The target was a glyoxalase family protein from Enterococcus.

Target sequence: MNHIEIYVANLANTVQFYHWLLVCNLEFELDTHWVNGVTFRQGDCYLVFVEVAKEKQSMGYNRTHIGLNHLAFWATSRLKVDQIHDQLTIMNPTTLLYDQLYPFAGGQNQYAVYFEDPDRIKLEVVAV

Starting minibinder sequence: QRSVEEFTPFEKLAYLLTFIRAVYENFEFNVEQSGGKPSREQIETFLRYLAKAFEVFRKRFFQ

Backbone model:
Amino acid sequence: MNHIEIYVANLANTVQFYHWLLVCNLEFELDTHWVNGVTFRQGDCYLVFVEVAKEKQSMGYNRTHIGLNHLAFWATSRLKVDQIHDQLTIMNPTTLLYDQLYPFAGGQNQYAVYFEDPDRIKLEVVAV
Amino acid sequence: QRSVEEFTPFEKLAYLLTFIRAVYENFEFNVEQSGGKPSREQIETFLRYLAKAFEVFRKRFFQ
């Protein structure tokens, strides 16, 4: 995978959220930041977020429609998954999904936390 | 899954320190994005999150 580009409603909110998730917790770096977009990089793979004009936001994102259901990121350890889960419970508890099944909502072989980003895009952080 | 008894003392300390680092780096970045000088509200939010981090750490490892 080289990159994924995602359109978002509010770049400032997106940058704050993904800097916390990707840079503070998952060993990504903030690569570039321009007036309408941001890139986060881990090695040869990168994510691009671009703010769209408000008139293009009326349809919104819905993960149950045809398209992207969620993104999944590797954590370096199960301990890191627990740390992200604990940070979410403190800072953004309403973003958590399937929390009654934590840490095995994805099955017994996947140690994972599921949550939403500011546009309600579903995210997963998983360890072996 | 691991129980509390399976974590070494160093793993427990590493959990706390990396948790605190993530909370601080998030605060620092947000301050930089809003002009580089922390507001009273940003400082109070950071301190509240820090206090909660210690509470979560105690409940997880020491009950």
């Amino acid at each position: 995978m080289n990159h994924i580009e995602i359109y978002v409603a509010n770049l400032a909110n997106t940058v704050q959220f993904y800097h916390w998730l990707l840079v503070c917790n998952l060993e990504f770096e903030l690569d570039t930041h321009w007036v309408n977009g941001v890139t986060f990089r881990q090695g040869d793979c990168y994510l691009v977020f671009v703010e769209v004009a408000k008139e293009k936001q009326s349809m919104g994102y819905n993960r149950t429609h045809i398209g992207l259901n969620h993104l999944a990121f590797w954590a370096t350890s199960r301990l890191k998954v627990d740390q992200i889960h604990d940070q979410l419970t403190i800072m953004n508890p309403t973003t958590l999904l399937y929390d009654q099944l934590y840490p095995f909502a994805g099955g017994q072989n996947q140690y994972a936390v599921y949550f939403e980003d500011p546009d309600r895009i579903k995210l997963e952080v998983v360890a072996v | 899954q691991r129980s509390v008894e399976e974590f070494t003392p160093f793993e427990k300390l590493a959990y706390l320190l990396t948790f605190i680092r993530a909370v601080y780096e998030n605060f620092e970045f947000n301050v930089e994005q809003s002009g580089g000088k922390p507001s009273r509200e940003q400082i109070e939010t950071f301190l509240r999150y820090l206090a909660k981090a210690f509470e979560v750490f105690r409940k997880r490892f020491f009950q």

All structures and binding outcomes described here were predicted computationally, not measured.

The first variant changed tyrosine 15 to glutamine in the binder's first helix, and computed binding stayed about level with the starting design, which served as the reference. Tyr15 had rested against the target's Leu79 and Gln83 and hydrogen-bonded with Gln83 and Asp86. Glutamine kept the Leu79 contact and a hydrogen bond to Gln83, suggesting that a smaller polar side chain could serve here.

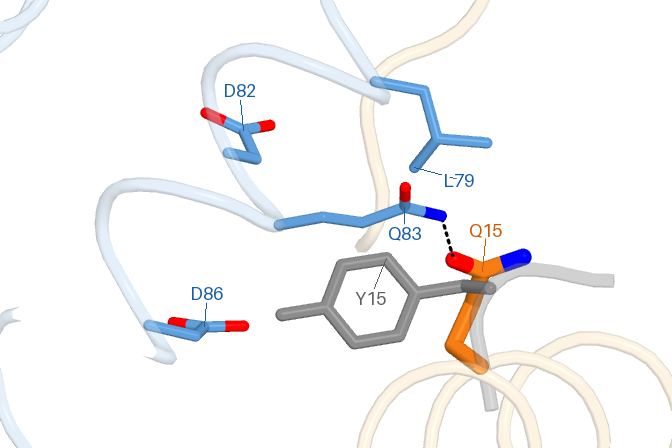
Tyrosine 15 to glutamine near the target's Leu79, Asp82, Gln83 and Asp86, with the old side chain gray, the new one orange and target residues blue. Throughout, dashed lines are the polar contacts of just the one model drawn; some don't hold up in repeat predictions, and the text doesn't count them.

Alanine 22 to aspartate in the first helix, paired with arginine 60 to tyrosine in the second, was predicted to be harmless. Binder position 22 only grazed the target with either side chain. Arg60 had formed salt bridges with the target's Asp82 and Asp86, whereas tyrosine hydrogen-bonded to Asp86. New contacts from the binder's Gln1 and Lys52 may have offset the loss.

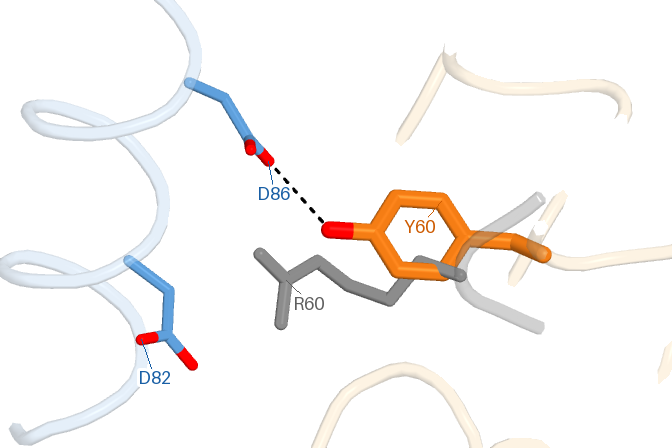
Arginine 60 to tyrosine, shown with the target's Asp82 and Asp86.

Swapping tyrosine 15 to histidine made no appreciable difference in silico. The smaller ring lost the target's Leu79 but still lay against Gln83 and hydrogen-bonded to Asp86. Like glutamine, it preserved part of tyrosine's polar role, which was apparently enough.

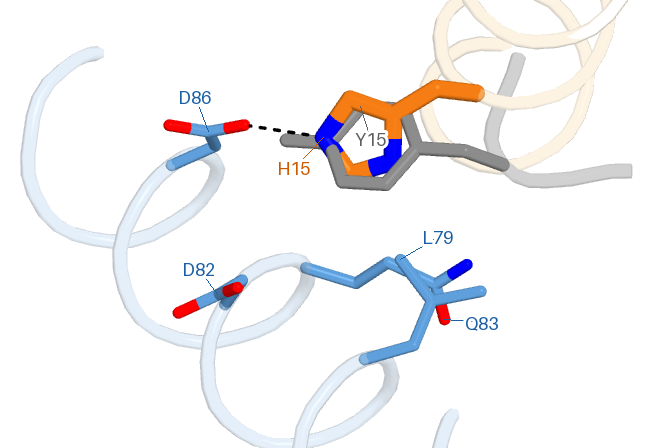
Tyrosine 15 to histidine beside the target's Leu79, Asp82, Gln83 and Asp86.

With arginine 60 to histidine, computed binding again held steady. A hydrogen bond to the target's Asp86 replaced the salt bridges. Arginine's positive charge looked like a natural match for this acidic patch, but exposed salt bridges often contribute little, because water solvates the separate charges well.

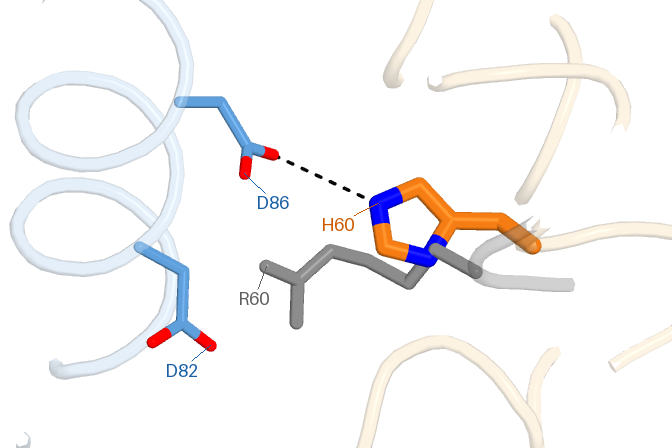
Arginine 60 to histidine, with the target's Asp82 and Asp86.

The variant carrying glutamate 25 to arginine, in the first helix, outperformed the reference in silico. Glu25 had only brushed the target's His19 and Cys24. Arginine lay against the target's Val23 and Cys24 and hydrogen-bonded to the backbone of that valine. Its greater reach and its ability to donate hydrogen bonds probably suited this spot. This variant became the reference.

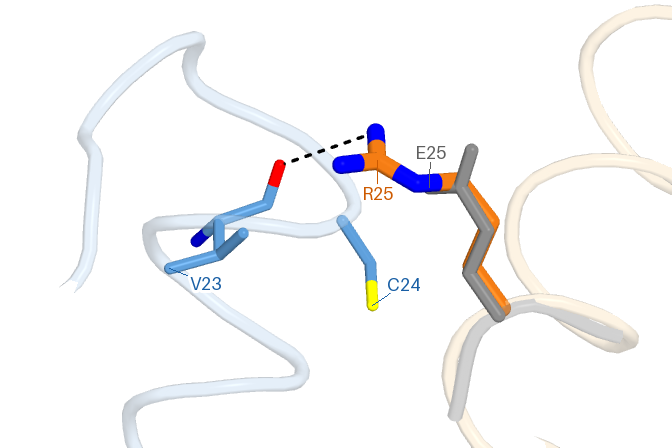
Glutamate 25 to arginine next to the target's Val23 and Cys24.

Changing phenylalanine 19 to leucine, also in the first helix, was predicted to stabilize the complex. Phe19 had spread across the target's Gln83, Asp86, Gln87 and Ile90, while leucine touched only Ile90. The binder's Tyr15 gained hydrogen bonds to the target backbone at Asp82 and Gln83, and its Ala22 settled against Gln87, although Arg25 lost hold of the target's Val23. Removing a bulky ring from partly polar surroundings may have let the helix seat better. Leu19 joined Arg25 in the reference.

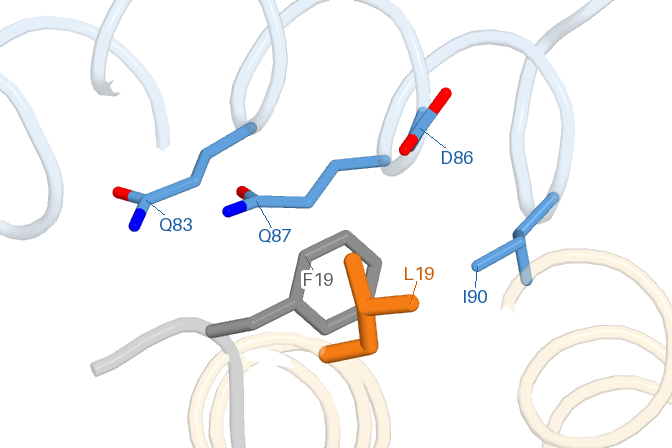
Phenylalanine 19 to leucine among the target's Gln83, Asp86, Gln87 and Ile90.

Tyrosine 15 to isoleucine gave a poorer predicted binder, and the swap was dropped. Tyrosine had been packing against the target's Leu79 and Gln83 and hydrogen-bonding to Asp86 and the nearby backbone. Isoleucine made no lasting contact, and the binder's Phe7 also came away from Leu79. Glutamine and histidine had been tolerated in the starting design, so the likely problem was a short, branched side chain with no hydrogen-bonding group.

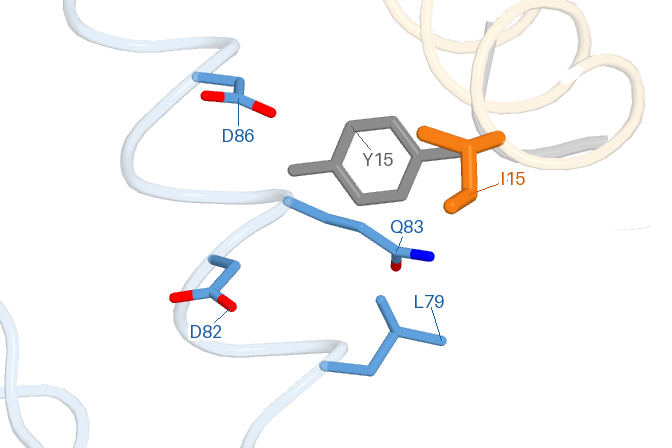
Tyrosine 15 to isoleucine, shown with the target's Leu79, Asp82, Gln83 and Asp86.

In the second helix, valine 56 to glutamate left computed binding essentially unchanged. Valine had sat against the target's Asp86 and Ile90. Glutamate kept the Ile90 contact and added Thr89, but brought its negative charge close to Asp86. The packing and the repulsion may have roughly cancelled.

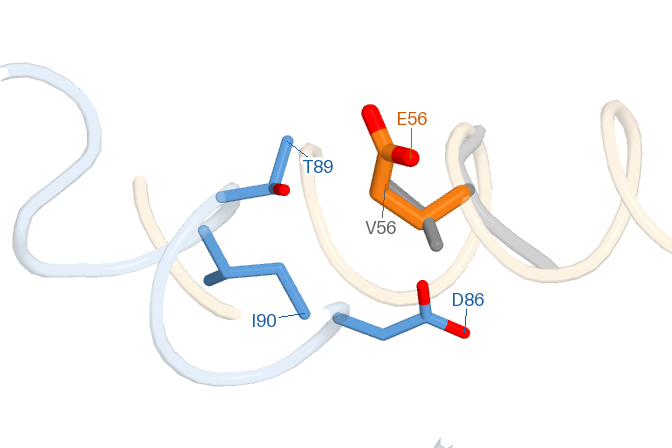
Valine 56 to glutamate near the target's Asp86, Thr89 and Ile90.

Trimming valine 23 to alanine in the binder's first helix was predicted to be harmless. The valine had made only glancing contact with the target's Ile90 and Met91, and alanine still skimmed Met91, so there was probably little packing to lose.

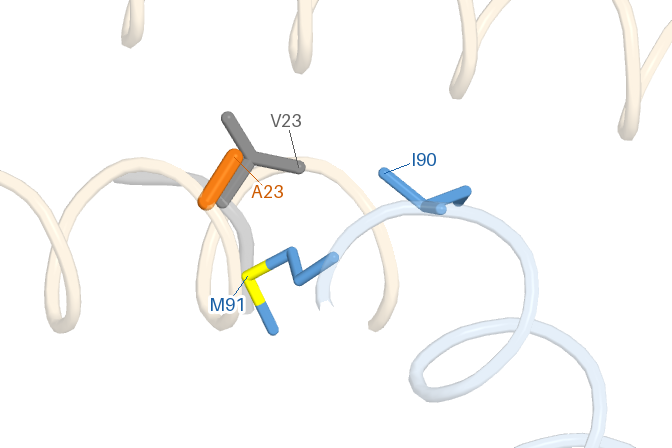
Valine 23 to alanine in the binder, beside the target's Ile90 and Met91.

A variant with arginine 60 to lysine performed about as well as the reference in silico. Lysine retained the salt bridge with the target's Asp86 and gave up the one with Asp82, another sign that bridging both aspartates was optional.

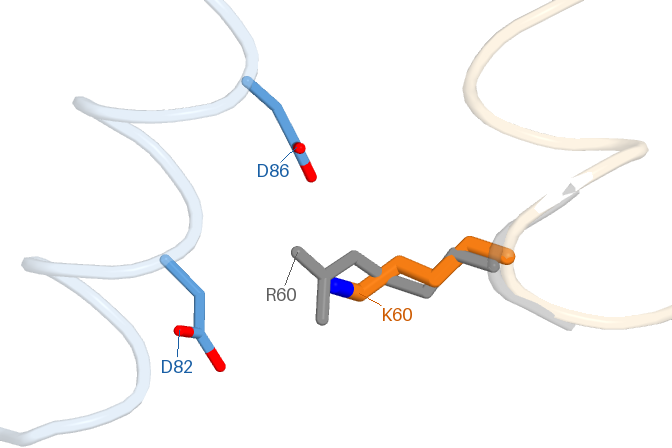
Arginine 60 to lysine, with the target's Asp82 and Asp86.

Phenylalanine 29 to histidine, in the first helix, was predicted to be neither helpful nor harmful. Phe29 had leaned on the target's Val15 and Gln16, and the more polar histidine ring kept only Gln16. The hydrophobic contact with Val15 therefore seemed to matter little.

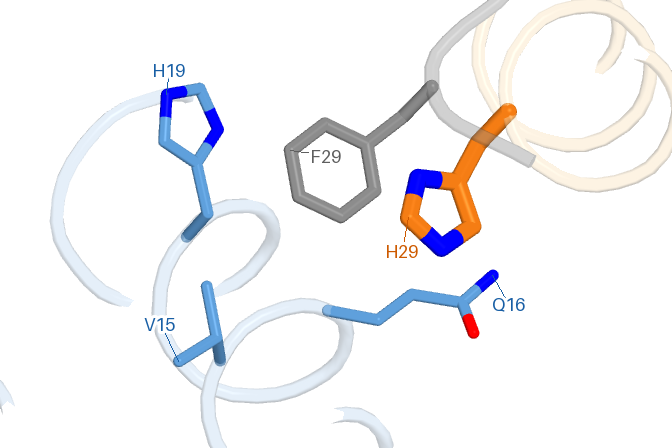
Phenylalanine 29 to histidine near the target's Val15, Gln16 and His19.

When the swap was arginine 60 to tryptophan, computed binding hardly moved. The large ring lost the salt bridges and scarcely reached the target's Asp86. Since even this was tolerated, neither charge nor a hydrogen bond appeared necessary at binder position 60.

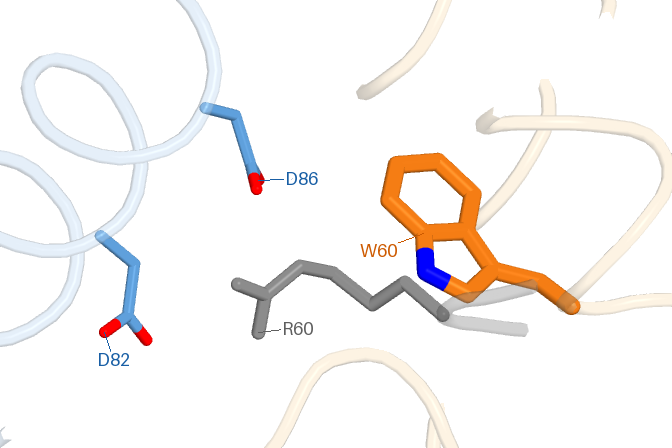
Arginine 60 to tryptophan alongside the target's Asp82 and Asp86.

Computed binding went up with asparagine 30 to serine, in the first helix. Asn30 had hydrogen-bonded to the target's Gln16, which serine only grazed. However, the binder's Asn26 gained a backbone hydrogen bond with Gln16, and its Phe29 packed against the target's His19. The smaller residue may have made room for its neighbors, though its own contacts did not explain the gain. Ser30 was carried into the reference.

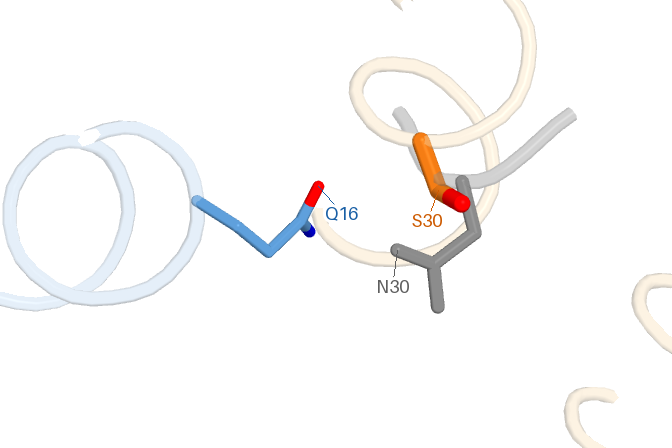
Asparagine 30 to serine next to the target's Gln16.

Valine 4 to leucine in the N-terminal loop, combined with tyrosine 49 to histidine in the second helix, produced a better predicted binder. Val4 had had no consistent contact, whereas the longer leucine reached the target's Asp82. His49 preserved tyrosine's packing on the target's Ile90 and Met91 but not its hydrogen bond to the Met91 backbone. Meanwhile, the binder's Gln1 left the target's Tyr111 and engaged Arg78, and the binder's Val23 met Met91. Neither swap was tested alone, so the credit could not be divided. Both entered the reference.

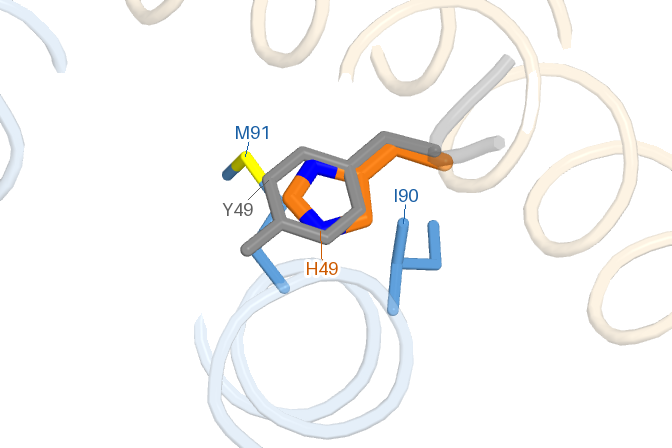
Tyrosine 49 to histidine beside the target's Ile90 and Met91.

Glutamine 1 to valine at the N-terminus, together with lysine 52 to histidine in the second helix, underperformed in silico. Gln1 had packed against the target's Arg78 and hydrogen-bonded to the backbone of Arg78 and Val128, while valine, whose side chain cannot form such bonds, barely reached Arg78. His52 kept lysine's contact with the target's Ile90 and added a hydrogen bond to its backbone. The binder's Arg60 also lost the target's Asp82 and Tyr102. A loosened N-terminus was a plausible cause, but the pairing left that uncertain, and neither swap was kept.

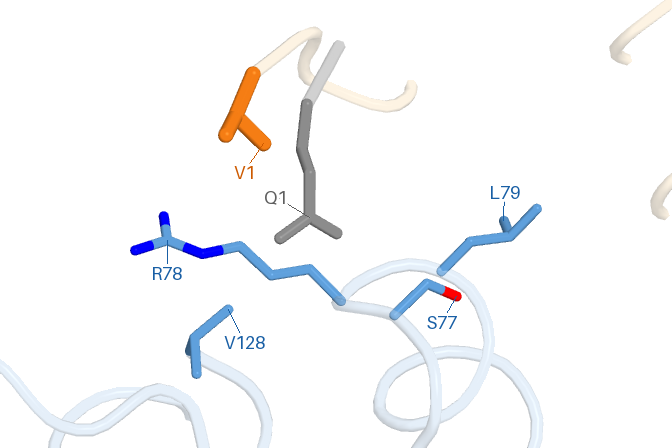
Glutamine 1 to valine near the target's Ser77, Arg78, Leu79 and Val128.

Reverting serine 30 to asparagine had no clear effect on computed binding, so serine stayed. Asparagine packed against the target's Gln16, which serine had only brushed, while the binder's Asn26 lost its hydrogen bonds to that residue. The neighbors may have been competing for Gln16, and the earlier advantage of serine looked uncertain or dependent on the surrounding sequence.

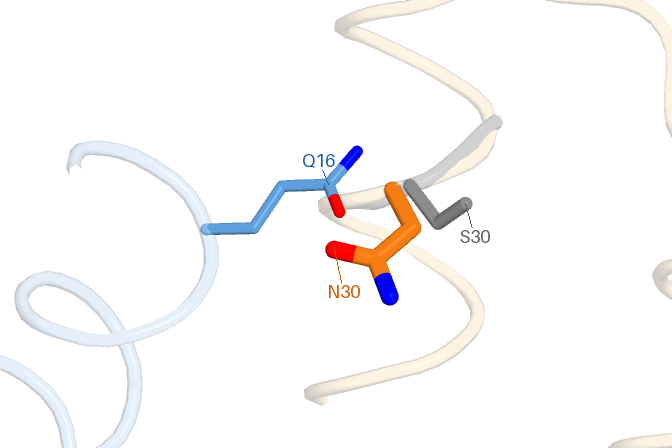
Serine 30 to asparagine, shown with the target's Gln16.

The best design overall carried valine 4 to leucine, phenylalanine 19 to leucine, glutamate 25 to arginine, asparagine 30 to serine and tyrosine 49 to histidine. It was a far better predicted binder than the starting design, and its interface was modelled with confidence.

Final sequence: QRSLEEFTPFEKLAYLLTLIRAVYRNFEFSVEQSGGKPSREQIETFLRHLAKAFEVFRKRFFQ

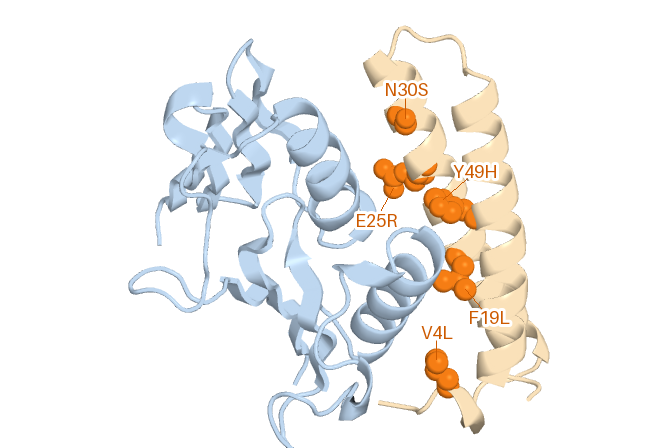
The whole final complex, with the target pale blue, the binder pale orange and the side chains that differ from the start as orange spheres.

Taken together, the predictions favored a binder that covered the target's helical face from Leu79 to Met91. Around the target's Ile90 and Met91, the binder's Leu19, Val23, His49, Lys52, Ala53 and Val56 supplied the packing, with leucine preferred over the bulkier phenylalanine at position 19. Binder position 15 called for a side chain able to reach and hydrogen-bond with the target's Gln83 or Asp86, such as tyrosine, glutamine or histidine.

At the neighboring patch, the predictions favored arginine over glutamate at binder position 25, against the target's Cys24. The binder's Asn26 and Phe29 met the target's Gln16, with histidine acceptable at 29 and a tentative preference for serine at 30. Leu4 and His49 were favored as a pair, and Gln1 appeared to tether the N-terminus to the target's Arg78. Binder position 60 accepted every replacement tried, so its salt bridges seemed dispensable. The changes to avoid, according to the predictions, were isoleucine at position 15 and the combination of valine at 1 with histidine at 52.